The starting design is a 94-residue minibinder that lays a face of β-strands against a helix and the preceding loop of its target, a zinc ribbon domain-containing protein from Coriobacteriia.

Target: MAEVEAFSVSRTLGLDEKVMIDEGRGSFVVVSGGRNWKSTNPDVIPLSQVTGAQVDFDESRSEETYLDDEGNRRSYVPPRYSYSYSSRVEVNVNNPWFDSFSIDVASGSTSMPHSLESEQARSAAQEICSALTTERERIHEEAEASRAPKTAMTCPHCGATTIPDASGCCEYCGGAMGA

Starting binder: QYSFPEGDKVTVTAYIYKPGVYDYFDIDEEKYEDLLAFLNGEKTEFTFEYDGKTYIIDSDDPNVKIKALKLKNLIAAEIELEDGTVVNFTIEKN

The binder's Tyr15, Tyr17, Tyr22, Val86 and Asn88 cover the target loop from Met112 to His114. Along the target helix, binder Leu69 and Glu78 meet Leu116, Leu74 meets Glu119, Leu71 meets Gln120, and Glu92 forms a salt bridge with Arg122. Every structure and outcome here is computed, with nothing measured experimentally.

## Mutant 1: Ala77→Val and Glu92→Trp

Binder Ala77 grazes target Leu116, while Glu92 pairs with Arg122 but lies near the like-charged Glu119. The double mutant ranks about level with the start and is not kept. Trp92 rests on target Arg122, Ser123 and Gln126, and binder Lys67 and Thr90 gain packing. These gains may merely offset the lost salt bridge.

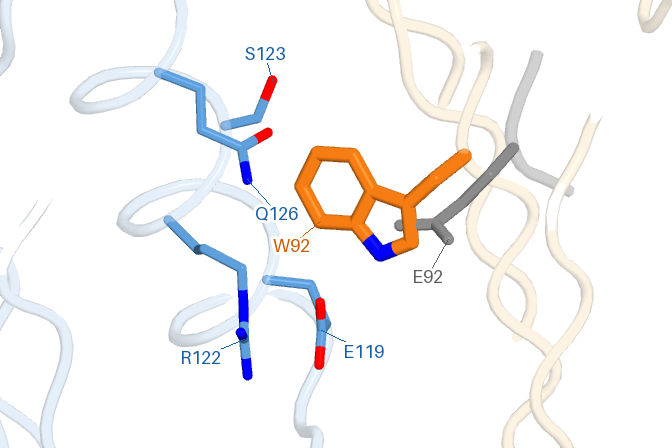
Glu92→Trp beside target Glu119, Arg122, Ser123 and Gln126, with the old side chain gray, the new one orange and target residues blue. Throughout, dashed lines are the polar contacts of just the one model drawn; the discussion ignores those that don't recur across predictions.

## Mutant 2: Glu78→Phe

Binder Glu78 lies against target Leu116. Phenylalanine here is predicted to weaken binding. No reliable pose emerges, so the reason is a guess: the rigid ring may not fit where a flexible chain does.

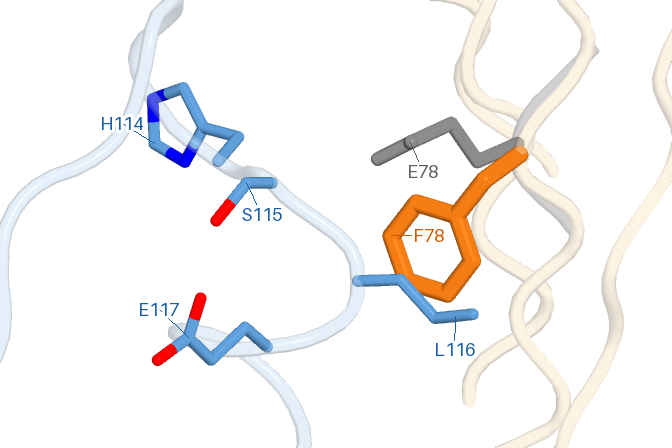
Glu78→Phe laid onto the earlier pose, near target His114, Ser115, Leu116 and Glu117.

## Mutant 3: Glu92→Trp

Binder Glu92, the partner of target Arg122, now changes alone. The ranking hardly moves, and glutamate stays. Trp92 contacts target Ser123 and Gln126, and binder Thr90 reaches Glu119, again suggesting an even trade of charge pairing for packing.

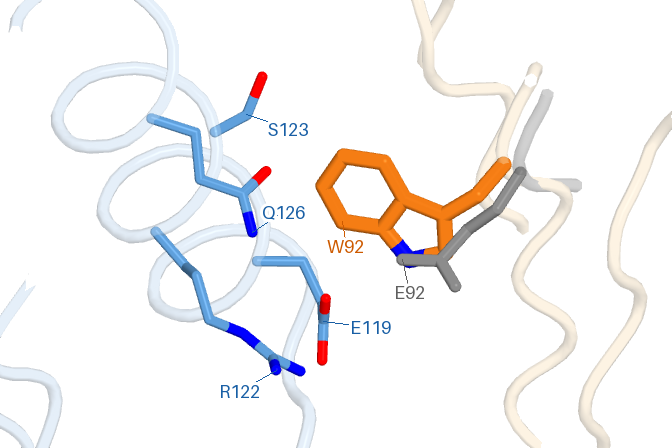
Glu92→Trp with target Glu119, Arg122, Ser123 and Gln126.

## Mutant 4: Lys67→Leu

Binder Lys67 only brushes target Leu116. Predicted binding is essentially unchanged with leucine, which is not adopted. It makes the same marginal contact, probably too little for its hydrophobicity to pay off.

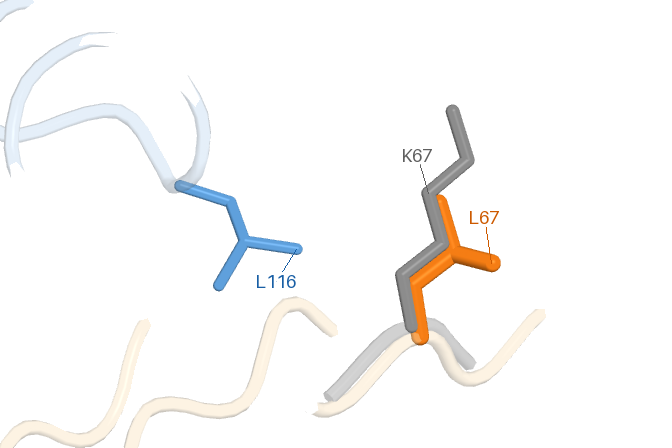
Lys67→Leu near target Leu116.

## Mutant 5: Ala68→Met

Ala68, next along the same binder strand, also just grazes target Leu116. This mutant ranks better and becomes the best design so far. Met68 itself adds little contact, but neighboring Leu69 picks up target Glu119 as binder Leu74 loses it. The benefit may be indirect, through how the strand sits.

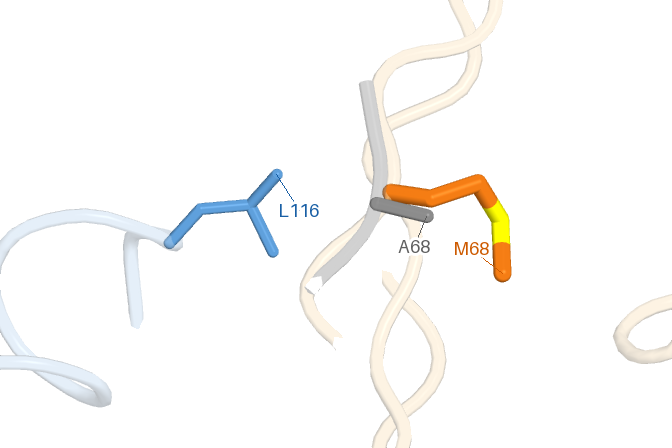
Ala68→Met near target Leu116.

## Mutant 6: Pro19→Gly and Met68→Ala

Binder Pro19 lightly touches target Pro78, as Met68 does Leu116. Together the mutations are predicted to destabilize the complex. Gly19 has no lasting contact, and binder Leu69 loses target Glu119, although Tyr22 gains Met112. Undoing the helpful methionine plausibly contributes; the share due to a more flexible loop is unknown.

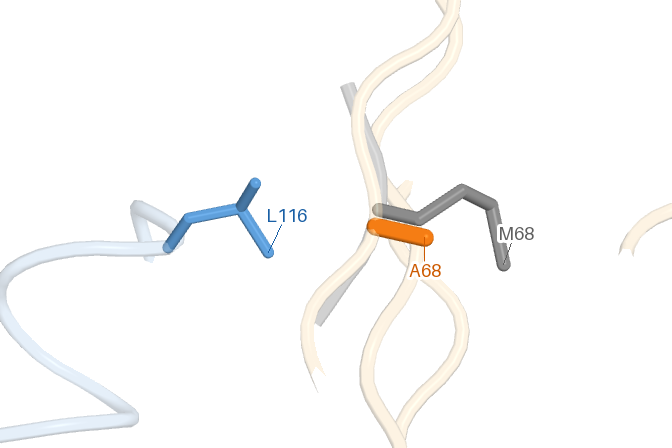
Met68→Ala near target Leu116.

## Mutant 7: Ala76→Leu

Binder Ala76 sits on a strand, in slight contact with target Leu116. With leucine, the design ranks far worse. It can no longer be placed confidently, which suggests there is little room for a branched side chain between this strand and the target helix.

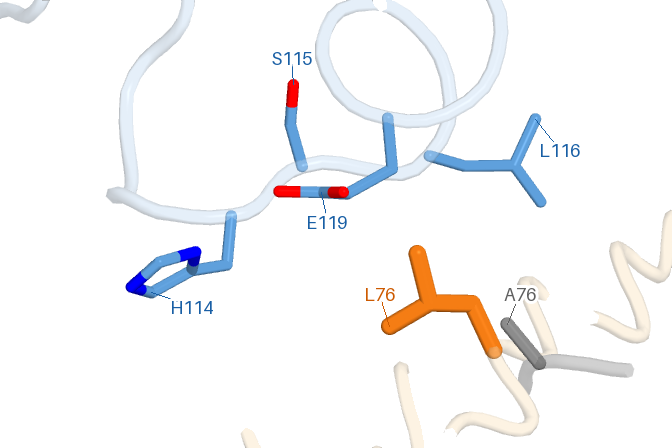
Ala76→Leu with target His114, Ser115, Leu116 and Glu119.

## Mutant 8: Ala77→Val

Binder Ala77, at the fringe of target Leu116, changes without a partner mutation this time. The result is weaker predicted binding. Val77 remains peripheral, and binder Leu69 loses target Glu119, perhaps because β-branching nudges the strands. Mutant 1 tolerates this valine alongside Ala68 and Trp92, so the cost may depend on context.

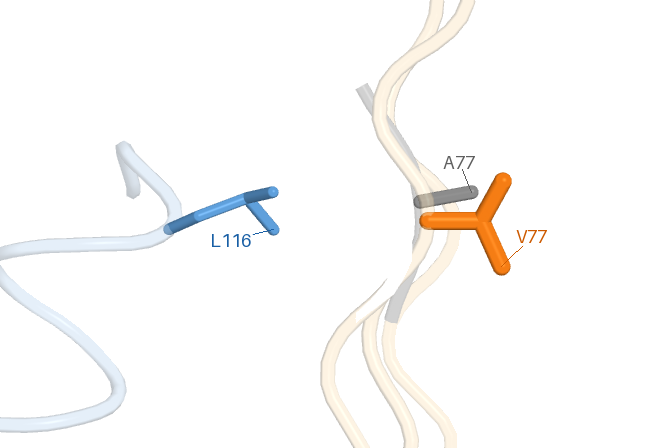
Ala77→Val near target Leu116.

## Mutant 9: Ala77→Lys

The same binder alanine, with its faint Leu116 contact, becomes lysine. The mutant ranks about the same as the best design so far, so alanine remains. Lys77 makes no consistent target contact; its flexible chain may find room that valine cannot.

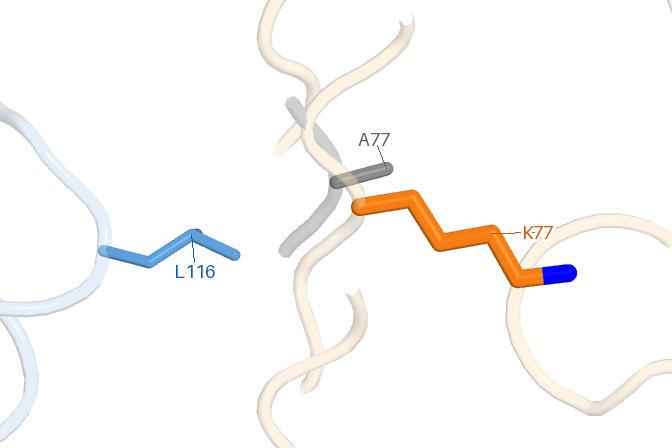
Ala77→Lys near target Leu116.

## Mutant 10: Thr13→Pro

Thr13, in the binder's first strand, has no persistent target contact at this stage. Proline ranks worse. It has no such contact either, so the likely cost is in the fold, since proline lacks the backbone NH used in strand pairing.

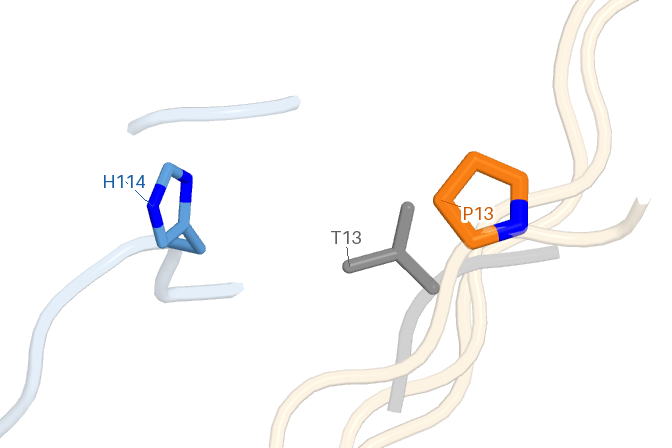
Thr13→Pro with target His114.

## Mutant 11: Leu69→Phe

Binder Leu69 nestles among target Leu116, Glu119 and Gln120. Phenylalanine is predicted to destabilize the complex severely. There is no trustworthy pose to inspect, but a site that fits leucine snugly may be unable to take a larger, flat ring.

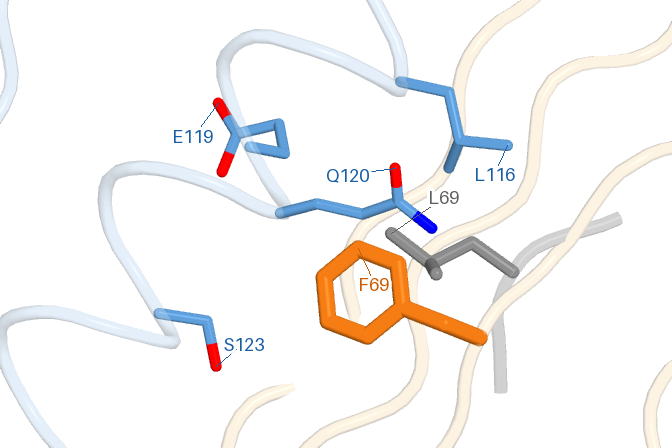
Leu69→Phe with target Leu116, Glu119, Gln120 and Ser123.

## Mutant 12: Leu71→His

In the best design so far, binder Leu71 only skims target Ser123. Histidine ranks far worse and leaves the pose uncertain. That light contact does not explain so large a drop. Possibly the leucine supports the end of its strand in a way a polar ring cannot.

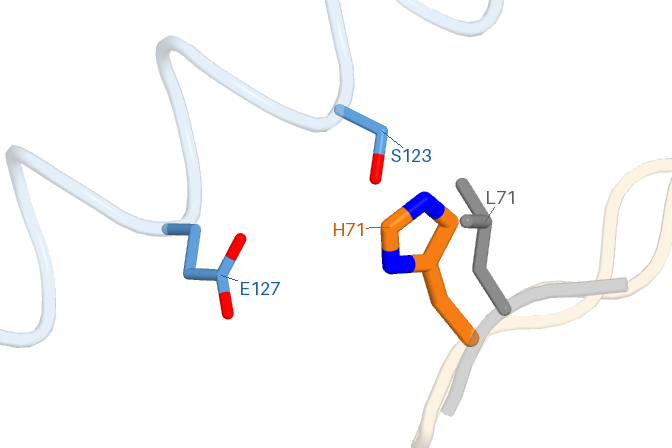
Leu71→His with target Ser123 and Glu127.

## Mutant 13: Lys72→Trp

Lys72 occupies a binder loop and has no regular partner on the target. Tryptophan is predicted to strengthen binding greatly, giving a new best design so far.

Trp72 hydrogen-bonds to the backbone and side chain of target Ser123 and lies against Gln126 and Glu127. Its binder neighbors join in: Leu71 meets Gln120, and Asn73 hydrogen-bonds to Ser123 and Gln126. An indole offers both a broad surface and a hydrogen-bond donor, which probably helps anchor the loop on this polar stretch of helix.

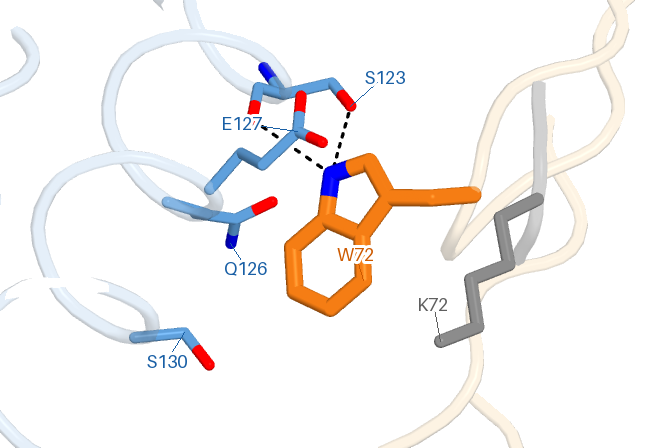
Lys72→Trp with target Ser123, Gln126, Glu127 and Ser130.

## Mutant 14: Thr13→His and Leu74→Gln

Binder Thr13 now rests on target His114, and Leu74 on Ser123. Changing both ranks worse. His13 loses its contact, Gln74 only brushes the helix, and the pose shifts. Binder Tyr22 moves from target Tyr81 to Pro113 and His114, Leu69 leaves Glu119, and Trp72 loses its bond to the Ser123 backbone. A poorer seat on the helix is a plausible cause, but neither mutation can be singled out.

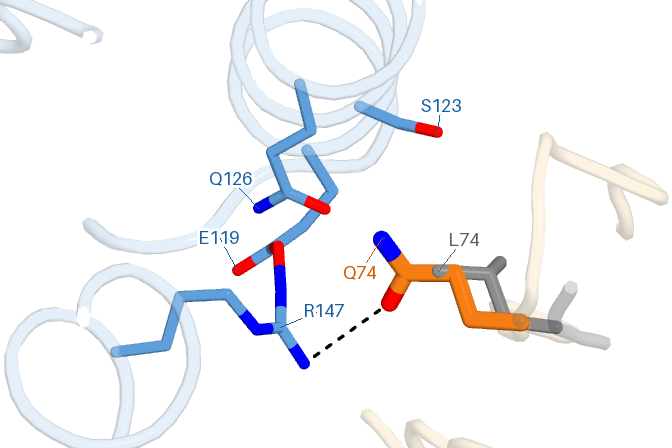
Leu74→Gln, with the old binder laid onto the new pose, near target Glu119, Ser123, Gln126 and Arg147.

## Mutant 15: Phe38→Leu and Glu78→Gln

Phe38, in a binder helix, has no sustained target contact, while Glu78 leans on target Leu116. The pair is predicted to stabilize the complex, and both mutations are carried forward.

Leu38 stays off the interface and Gln78 keeps the Leu116 contact. Binder Ala76 and Thr90 now meet target Glu119 in place of Leu69. Removing a negative charge near target Glu117 may help, as may repacking inside the binder, but no mutant separates these effects.

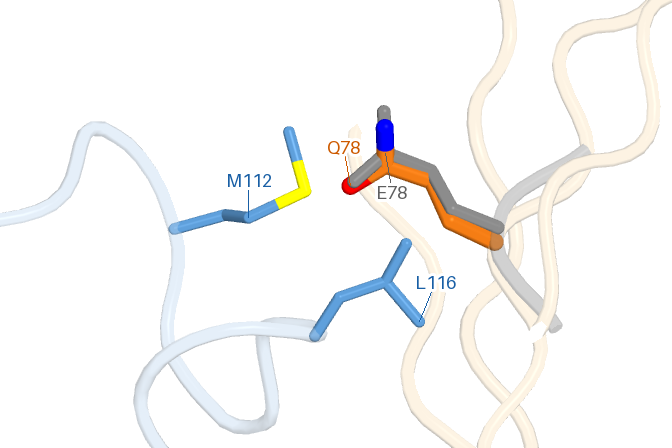
Glu78→Gln with target Met112 and Leu116.

## Mutant 16: Pro5→Asp

Binder Pro5 lies in a loop away from the target. Aspartate leaves the ranking about where it is and is not retained. It finds no target partner either, which probably explains the indifference.

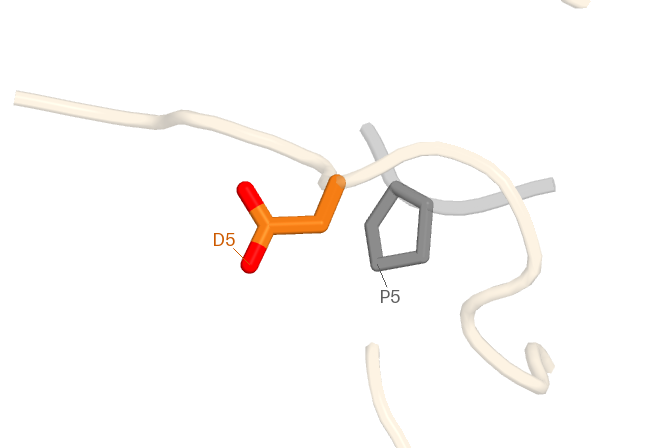
Pro5→Asp, with the old binder laid onto the new pose and no target residue close enough to draw.

## The resulting design and its lessons

The best design overall is mutant 15, which carries Phe38→Leu, Ala68→Met, Lys72→Trp and Glu78→Gln. It ranks far better than the start, and its interface is predicted with confidence.

Final binder: QYSFPEGDKVTVTAYIYKPGVYDYFDIDEEKYEDLLALLNGEKTEFTFEYDGKTYIIDSDDPNVKIKMLKLWNLIAAQIELEDGTVVNFTIEKN

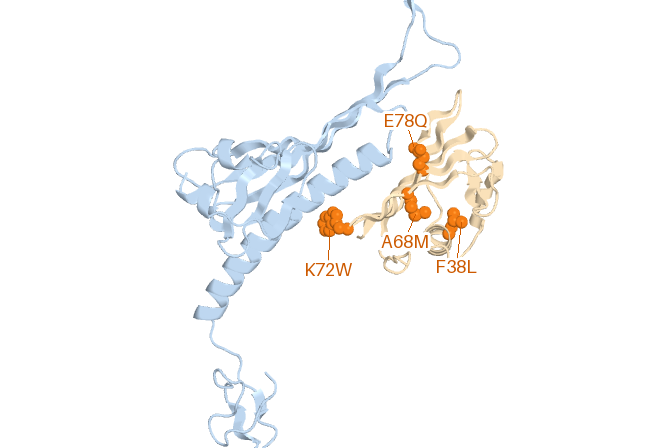
The final complex, with the target pale blue, the binder pale orange and side chains that differ from the start as orange spheres.

The predictions favor a binder that covers both the target's loop and its helix. Binder Thr13, Tyr15, Tyr24 and Val86 pack around Met112 to His114, while Asn88 hydrogen-bonds to the loop backbone and Tyr22 reaches target Pro79 and Tyr81.

Around target Leu116 to Gln120, they favor leucines at binder positions 69 and 71, a small alanine at 76, and methionine nearby at 68. Glutamine at 78 is favored together with leucine at 38. Farther along the helix, tryptophan at 72 gives the largest gain, supported by Leu74, the hydrogen bonds of Asn73 and Thr90, and the Glu92 salt bridge to target Arg122.

The changes to avoid in the binder, by these predictions, are aromatic bulk at 69 or 78, leucine at 76, histidine at 71, proline at 13, valine at 77 alongside Met68, and the His13 and Gln74 pair. Extra bulk appears most useful in the loop at 72, where it can reach more of the target helix without crowding the center of the interface.